# Shaping a nanobody against a fungal endoribonuclease L-PSP

The target is endoribonuclease L-PSP from Agaricomycetes, or possibly one domain of it. Its binding site combines helices and neighbouring loops, with both polar and hydrophobic side chains.

Target sequence: MASVQKINSDENPKHTHILSHATKVPGLIFLSGQTPVGQDGKVVAGGIKEHTAQCITNLGNVLKAAGSSWENVVKVNVYLKNMDDFGSMNEVYEKLLPAPKPARTCIQAAKLPNDVDVEIEAIAAY

Starting nanobody (VHH): EVQLVESGGGLVQAGGSLGLSCSASGLISNIIYMGWYRQAPGKQREFVARIYVIGITLYADTVKGRFTISRDNAKNTVYLQMNSLKPEDTAVYYCSSKNITFPEYWGQGTLVTVSS

This is the structural model for those sequences.
Amino acid sequence: MASVQKINSDENPKHTHILSHATKVPGLIFLSGQTPVGQDGKVVAGGIKEHTAQCITNLGNVLKAAGSSWENVVKVNVYLKNMDDFGSMNEVYEKLLPAPKPARTCIQAAKLPNDVDVEIEAIAAY
Amino acid sequence: EVQLVESGGGLVQAGGSLGLSCSASGLISNIIYMGWYRQAPGKQREFVARIYVIGITLYADTVKGRFTISRDNAKNTVYLQMNSLKPEDTAVYYCSSKNITFPEYWGQGTLVTVSS
């Protein structure tokens, strides 16, 4: 059986009864989607720009716990409540993530957990 | 390889104000945010405020409206203006920085004491 590690970061809220923040197999890390919550589990104040920054920060915390980093991310999925936020989300995404950027898909979701306006998930190498 | 130096701590009476600063040096090009945490005696370190390099700010609920974080981009310096201070704001305040590719860095801390 190939090694499978279940990873959780102490910097993010945990929901271990239903998910791990990431699972790590040889060569790849699969990260659970992150909503724009702070350490207290509450959605941070502000709009889509603040929320995008927090999602990226939350994923960064999990990447660190898994022994990787944003520069090793190979795929990102961005889920928006409203595609009208695409430009504002991209403004933050472009400035915070290192170049060259990973592969990406962005879609509008019918509804996200806690009715948030953005959720981001990633797959990384290590 | 980021060095953080805090200054501005001290003793202040309740209701007063105090400004903290934190200068960053070294390999600073990949910093995505800088911020402040605090640790009161016998308590865990807690988040206070954060400012991303793109200007986005976040605050803990306990300091919203009283504290303001700002950044001088030219000097790589982050400031925390603390107004309407309360005795429960007494703590060692730590500057921190987060890099997208490197671990989090911490300053040595500066003591703020708010007397009643």
């Amino acid at each position: 059986m190939a090694s499978v590690q279940k990873i959780n970061s102490d910097e993010n809220p945990k929901h271990t009864h239903i998910l791990s923040h990431a699972t790590k197999v040889p060569g790849l890390i699969f990260l659970s989607g992150q909503t724009p919550v702070g350490q207290d589990g509450k959605v941070v104040a502000g709009g889509i720009k603040e929320h995008t920054a927090q999602c990226i920060t939350n994923l960064g915390n999990v990447l660190k716990a898994a022994g990787s980093s944003w520069e090793n991310v190979v795929k990102v999925n961005v889920y928006l409540k409203n595609m009208d936020d695409f430009g504002s989300m991209n403004e933050v995404y472009e400035k915070l993530l290192p170049a060259p950027k990973p592969a990406r898909t962005c879609i509008q979701a019918a509804k996200l957990p806690n009715d948030v306006d953005v959720e981001i998930e990633a797959i990384a190498a290590y | 390889e980021v060095q953080l130096v805090e200054s501005g701590g001290g003793l202040v009476q309740a209701g007063g104000s105090l400004g903290l600063s934190c200068s960053a040096s070294g390999l600073i090009s990949n910093i995505i945010y800088m911020g402040w945490y605090r640790q009161a005696p016998g308590k865990q370190r807690e988040f206070v405020a954060r400012i991303y390099v793109i200007g986005i700010t976040l605050y803990a609920d306990t300091v919203k409206g009283r504290f303001t974080i700002s950044r001088d981009n030219a000097k790589n310096t982050v400031y925390l203006q603390m107004n309407s201070l309360k005795p429960e704001d007494t703590a060692v305040y730590y500057c921190s920085s987060k890099n997208i590719t490197f671990p989090e860095y911490w300053g040595q801390g500066t003591l703020v004491t708010v007397s009643s």

Residues are numbered sequentially along each chain, not by an antibody scheme, and all substitutions are in the binder. The structures are computed, so every effect on binding is a prediction, not a measurement.

## Trial 1: F102M

Q: Would F102M, in CDR3, be expected to raise or lower binding relative to the starting design?

A: Neither; predicted binding is about unchanged. Both phenylalanine and methionine lack a steady target contact here, so there is apparently little to gain or lose. The starting design remains the current lead.

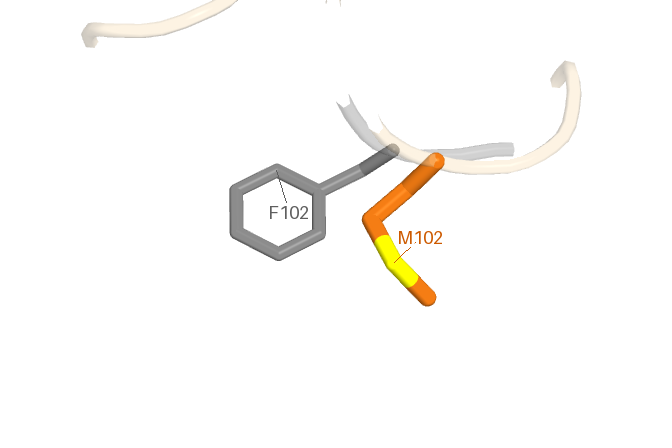
F102M, with the old side chain gray and the new one orange; target residues, blue in these close-ups, are too distant to appear. Only one of the repeated predictions is pictured each time, with dashes for its possible hydrogen bonds; some don't hold up in repeat predictions, and the text doesn't count them.

## Trial 2: Y52R

Q: Would you keep or drop Y52R, in CDR2?

A: Drop it; predicted binding suffers. The tyrosine rests against target A53 and L96 and hydrogen-bonds to target T57. The arginine variant cannot be placed reliably, but a flexible, charged chain is plausibly a poor replacement for a flat ring against these hydrophobic residues.

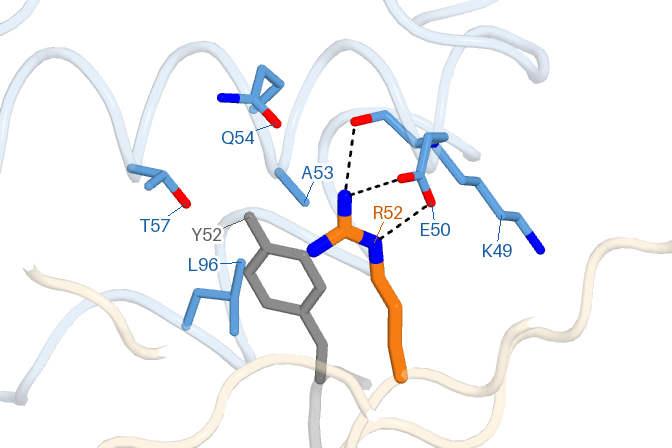
Y52R with target K49, E50, A53, Q54, T57 and L96.

## Trial 3: Y52F

Q: Imagine the current lead with only Y52F changed. How would its affinity compare?

A: Predicted affinity is lower, and the substitution is dropped. Phenylalanine keeps the ring but lacks the hydroxyl that can bond to target T57. This suggests the hydroxyl matters, although the variant's pose is too uncertain to confirm it.

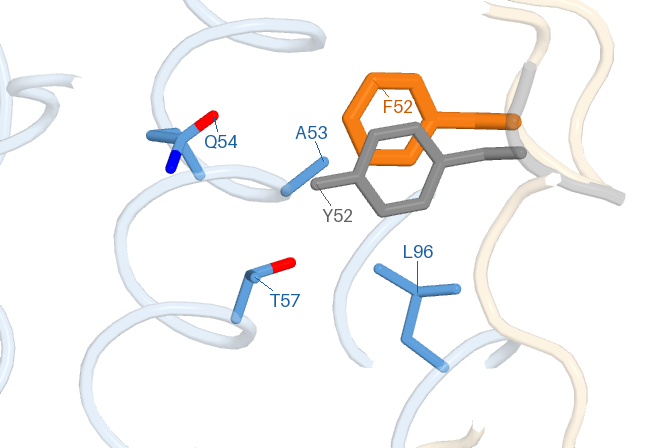
Y52F with target A53, Q54, T57 and L96.

## Trial 4: L58I

Q: Does L58I, in CDR2, bind more tightly or more loosely than the current lead?

A: Much more tightly, by prediction, and it becomes the current lead. Leucine touches target V44, while isoleucine also reaches target Q54. Elsewhere, binder F47 gains a backbone hydrogen bond to target Q39, binder I56 meets target A53, and binder K64 meets target A45. Branching closer to the backbone may let this whole edge of the nanobody sit more snugly.

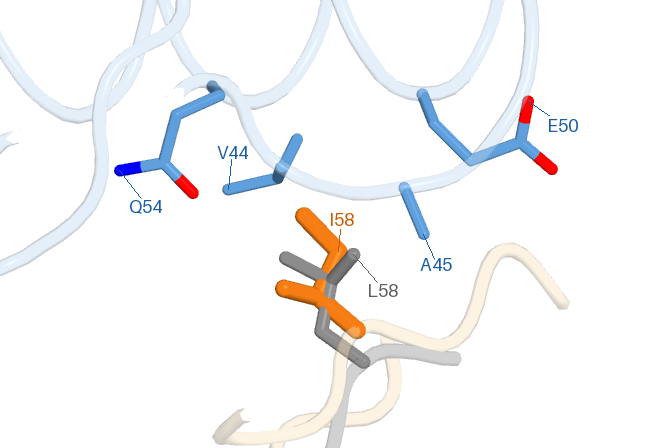
L58I with target V44, A45, E50 and Q54.

## Trial 5: I56V

Q: Would I56V, in CDR2, hurt the binder's grip?

A: Yes, it is expected to weaken binding, so isoleucine stays. Binder I56 lies against target K49, E50, A53 and V92, whereas valine retains only E50. Being a carbon shorter, it probably cannot span the patch.

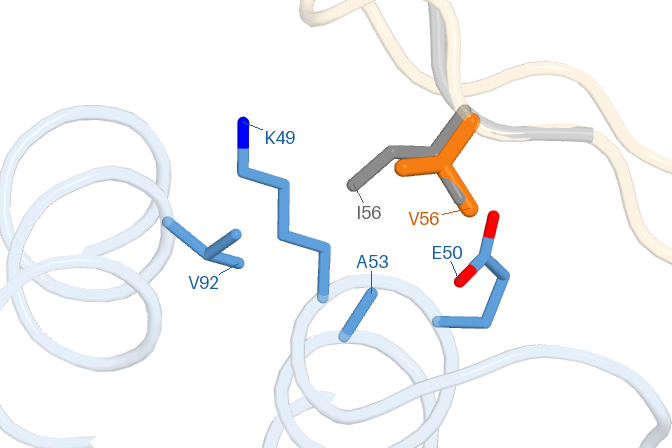
I56V with target K49, E50, A53 and V92.

## Trial 6: I56A

Q: How would you characterise the effect of I56A?

A: Strongly unfavourable in the prediction, and it is set aside. No dependable pose emerges. Alanine removes most of the side chain that reaches target K49, E50, A53 and V92, likely leaving an even larger gap than valine does.

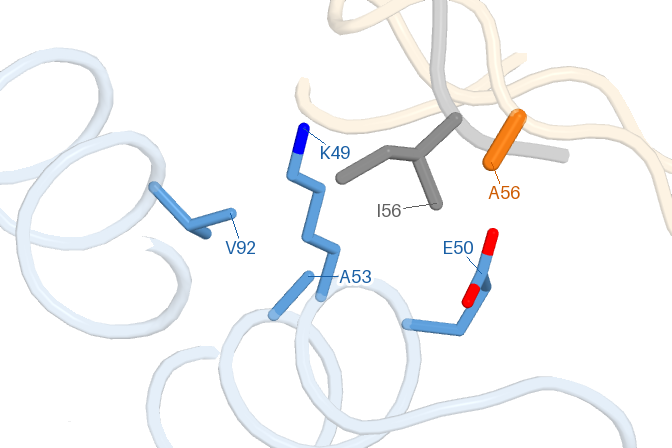
I56A with target K49, E50, A53 and V92.

## Trial 7: Y52W

Q: Would Y52W be expected to raise or lower binding relative to the current lead?

A: Lower it sharply, most likely, so tyrosine stays. In the current lead, Y52 hydrogen-bonds to the backbone of target A53 as well as to target T57. The tryptophan variant's placement is uncertain, but its larger ring has no hydroxyl and probably cannot reproduce that arrangement.

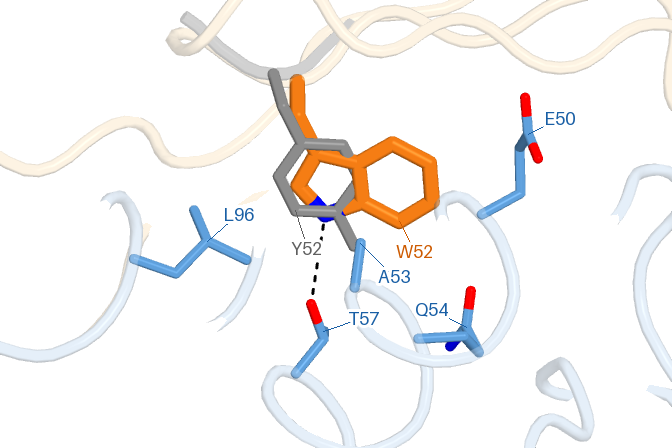
Y52W with target E50, A53, Q54, T57 and L96.

## Trial 8: I56L

Q: Would you keep or drop I56L?

A: Drop it; modelled binding suffers. Leucine retains target K49 but loses E50, A53 and V92, and binder F47 loses its backbone bond to target Q39. Leucine and isoleucine are the same size, so this position seems to need shape as well as bulk.

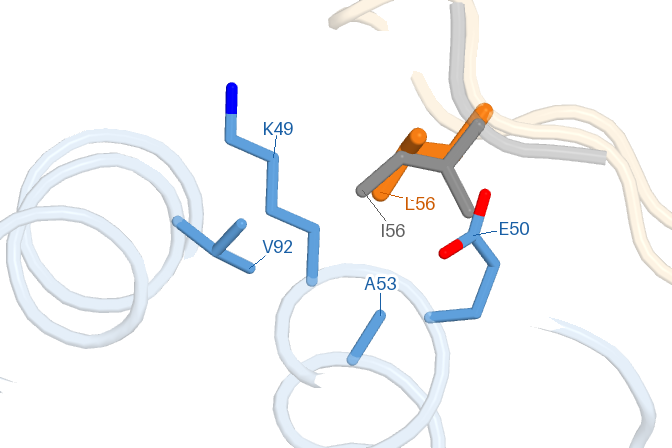
I56L with target K49, E50, A53 and V92.

## Trial 9: I100F

Q: Imagine the current lead with only I100F changed, in CDR3. How would its affinity compare?

A: Predicted affinity is higher, and this becomes the current lead. Isoleucine touches target W70 and P98. Phenylalanine keeps W70 and trades P98 for target I56, T57 and L96. Its broad ring probably covers this largely hydrophobic patch more fully.

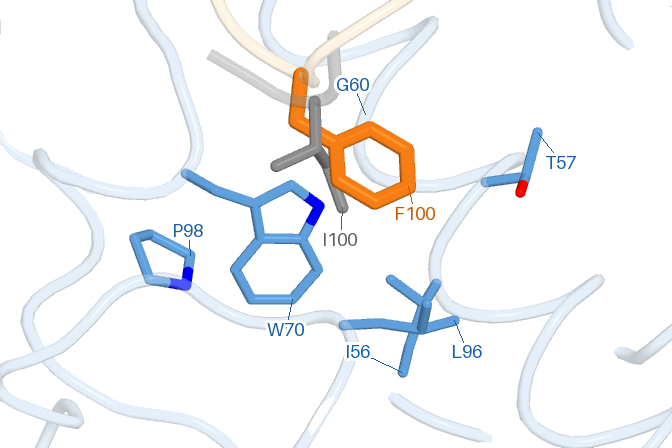
I100F with target I56, T57, G60, W70, L96 and P98.

## Trial 10: E104Q

Q: Does E104Q, in CDR3, bind more tightly or more loosely than the current lead?

A: More loosely, by prediction, so glutamate stays. Binder E104 forms a salt bridge with target K64, despite lying near the like-charged target E11. Glutamine makes only a hydrogen bond to that lysine, and binder K98 loses its salt bridge to target E11. The lost charge pairs appear to outweigh any relief from repulsion.

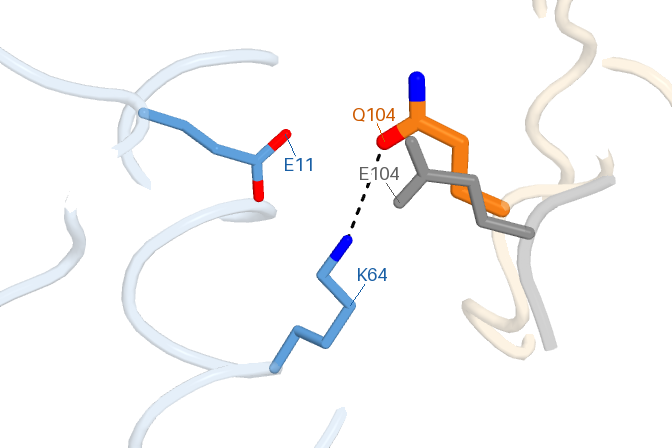
E104Q with target E11 and K64.

## Trial 11: Y52R/K98R

Q: Would Y52R/K98R, in CDR2 and CDR3, hurt the binder's grip?

A: Yes, it is predicted to weaken binding greatly, and both are dropped. With no trustworthy pose, the new contacts are unknown. At stake are the Y52 interactions, plus binder K98's salt bridge to target E11 and hydrogen bond to target N61. Y52R alone fares poorly in trial 2, but the effect of K98R is not isolated.

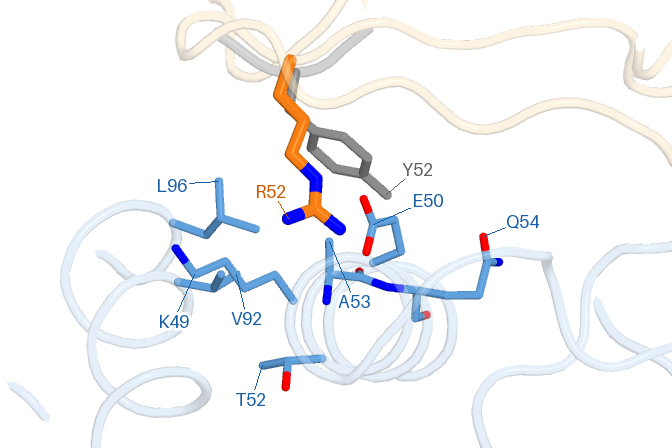
Y52R, with the variant laid onto the earlier design's pose, among target K49, E50, T52, A53, Q54, V92 and L96.

## Trial 12: F100I/F102A

Q: How would you characterise the effect of F100I/F102A, both in CDR3?

A: Unfavourable; computed binding suffers and neither is kept. Position 100 gives up target I56, T57, W70 and L96 for P98 alone. Alanine loses the contact F102 makes with target K64 in this lead, and the salt bridge from binder K98 to target E11 disappears. The result agrees with trial 9, though either substitution could contribute.

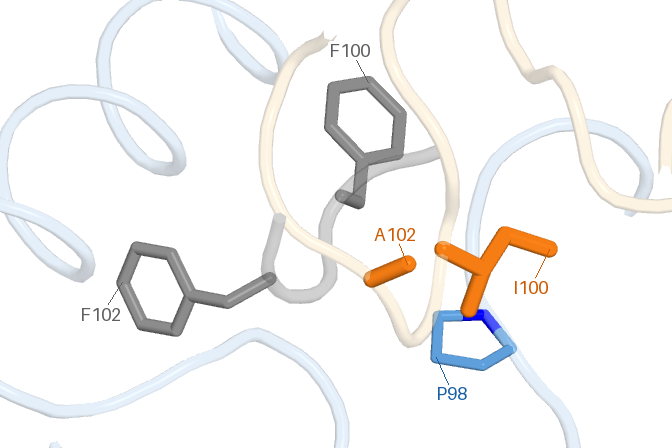
F100I/F102A, with the old binder laid onto the new pose, near target P98.

## Trial 13: Y52V

Q: Would Y52V be expected to raise or lower binding relative to the current lead?

A: Lower it greatly, most likely, and it is discarded. Valine offers neither a ring for target A53 and L96 nor a hydroxyl for target T57. Its pose is unresolved, as with every replacement here, which suggests the site needs tyrosine's combination of the two.

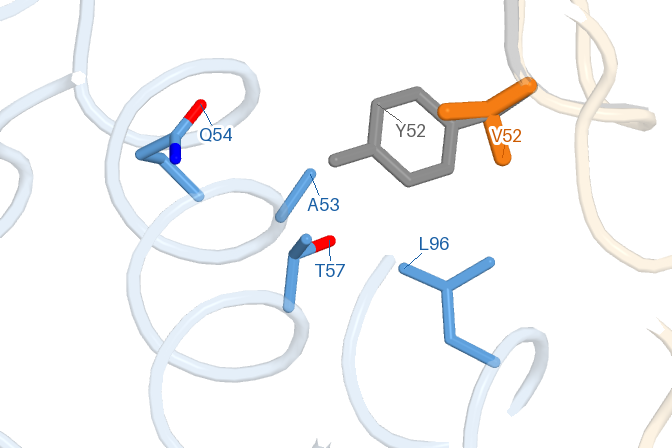
Y52V with target A53, Q54, T57 and L96.

## Trial 14: I58R/F100L

Q: Would you keep or drop I58R/F100L, in CDR2 and CDR3?

A: Drop it; predicted binding suffers badly. Arginine brings charge where isoleucine fits against target V44 and Q54, while leucine removes the ring beside target W70 and L96. Either could be responsible, and the variant cannot be positioned well enough to tell.

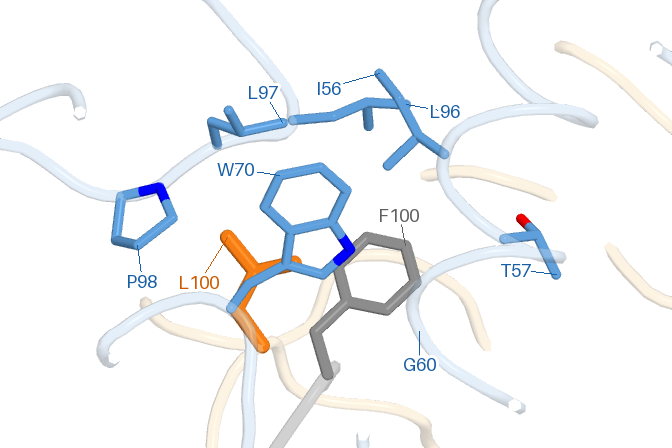
F100L with target I56, T57, G60, W70, L96, L97 and P98.

## Trial 15: I32M/Y33E

Q: Imagine the current lead with only I32M/Y33E changed, in CDR1. How would its affinity compare?

A: Predicted affinity is higher, and the pair enters the current lead. Binder I32 only grazes target L96, and methionine also brushes target I56 and T57. Glutamate keeps tyrosine's contact with target T57 and adds a hydrogen bond, while binder D61 loses its salt bridge to target K42. The new bond may help, but neither substitution is tested alone.

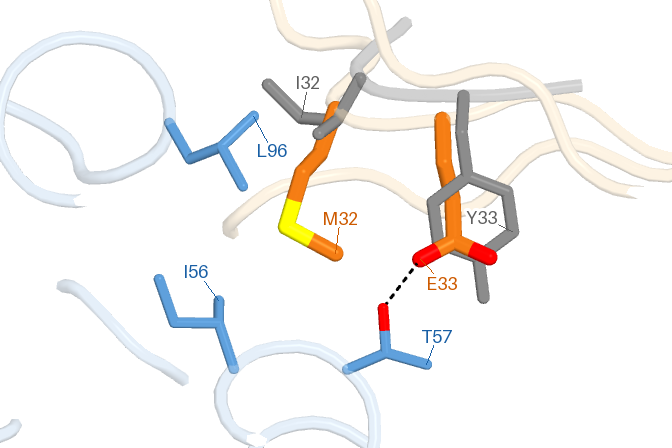
I32M/Y33E with target I56, T57 and L96.

## Trial 16: F102M

Q: In this new background, does F102M bind more tightly or more loosely than the current lead?

A: Neither; it is predicted to bind about as well and is not adopted. Neither side chain holds a steady target contact. Binder V53 gains target K95 and binder D61 regains target K42, while binder I54 loses target L96, with no apparent net effect.

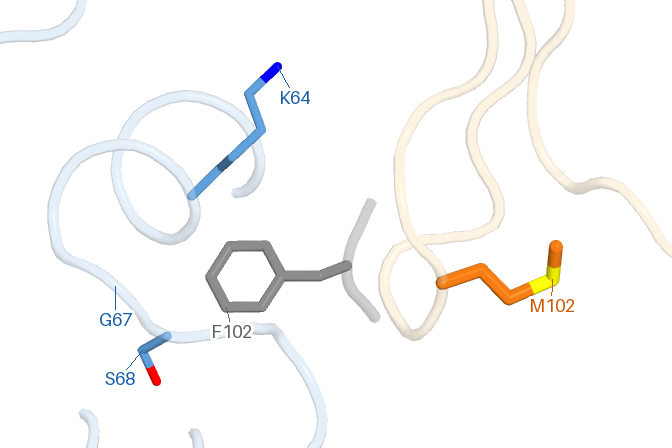
F102M with target K64, G67 and S68.

## Trial 17: T101V

Q: Would T101V, in CDR3, hurt the binder's grip?

A: No, predicted binding holds steady, and the current lead stays. Threonine and the similarly shaped valine both lean against target E71, so the hydroxyl seems dispensable. Binder F100 gains target T57 but loses target L97 and P98.

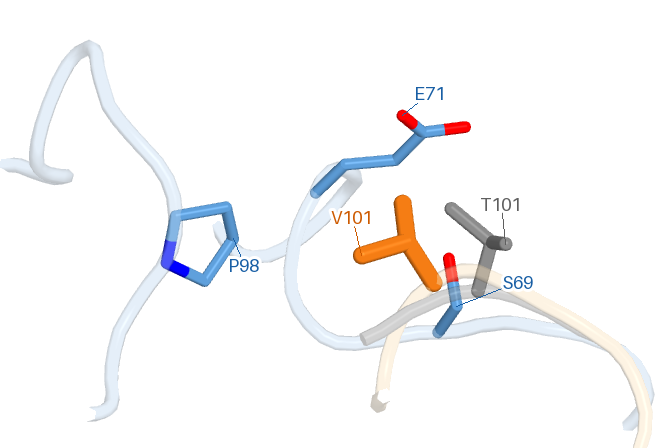
T101V with target S69, E71 and P98.

## Trial 18: F102Y

Q: How would you characterise the effect of F102Y, in CDR3?

A: Neutral; predicted binding is essentially unaltered, and it is not carried forward. Like phenylalanine, tyrosine finds no lasting target partner. The salt bridge from binder D61 to target K42 returns without evident benefit.

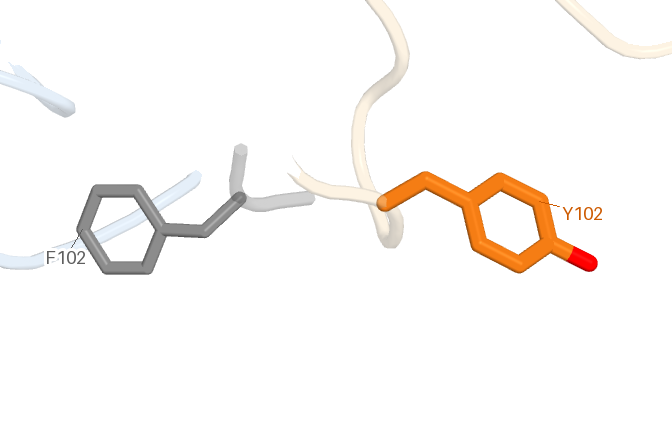
F102Y, with the old binder laid onto the new pose and no target residue close enough to draw.

## What this target wants from a binder

The best design is the lead from trial 15, carrying I32M/Y33E/L58I/I100F. It is predicted to bind far better than the starting nanobody, with a confidently modelled interface.

Final sequence: EVQLVESGGGLVQAGGSLGLSCSASGLISNIMEMGWYRQAPGKQREFVARIYVIGITIYADTVKGRFTISRDNAKNTVYLQMNSLKPEDTAVYYCSSKNFTFPEYWGQGTLVTVSS

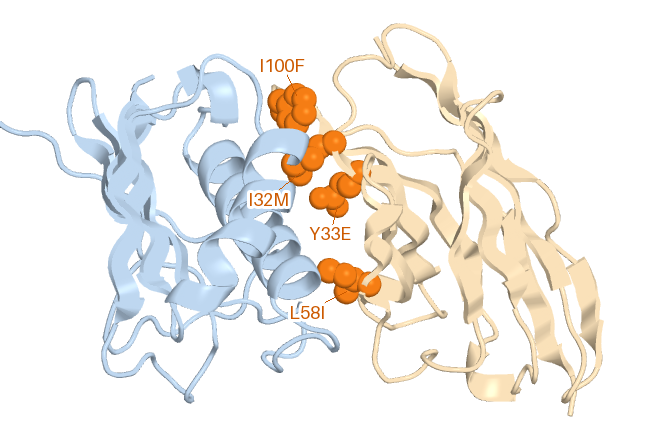
The final complex, with the target pale blue, the binder pale orange and the side chains that differ from the start as orange spheres.

In CDR2, the predictions favour tyrosine at binder position 52, for packing and hydrogen bonds around target A53, T57 and L96. They favour isoleucine at 56, against target K49, E50, A53 and V92, and at 58, against target V44 and Q54. Binder R50 and I54 also contact the target but are untested.

In CDR3, they favour phenylalanine at 100, which in the final model lies against target L96, L97 and P98 and shares a backbone hydrogen bond with target W70. They also favour a negative charge at 104 for target K64, alongside binder K98 paired with target E11. In CDR1, M32 and E33 are favoured as a pair near target T57.

Position 101 tolerates valine, and 102 tolerates methionine or tyrosine, without predicted gain. The predictions argue against replacing binder Y52, shrinking or reshaping binder I56, and neutralising binder E104.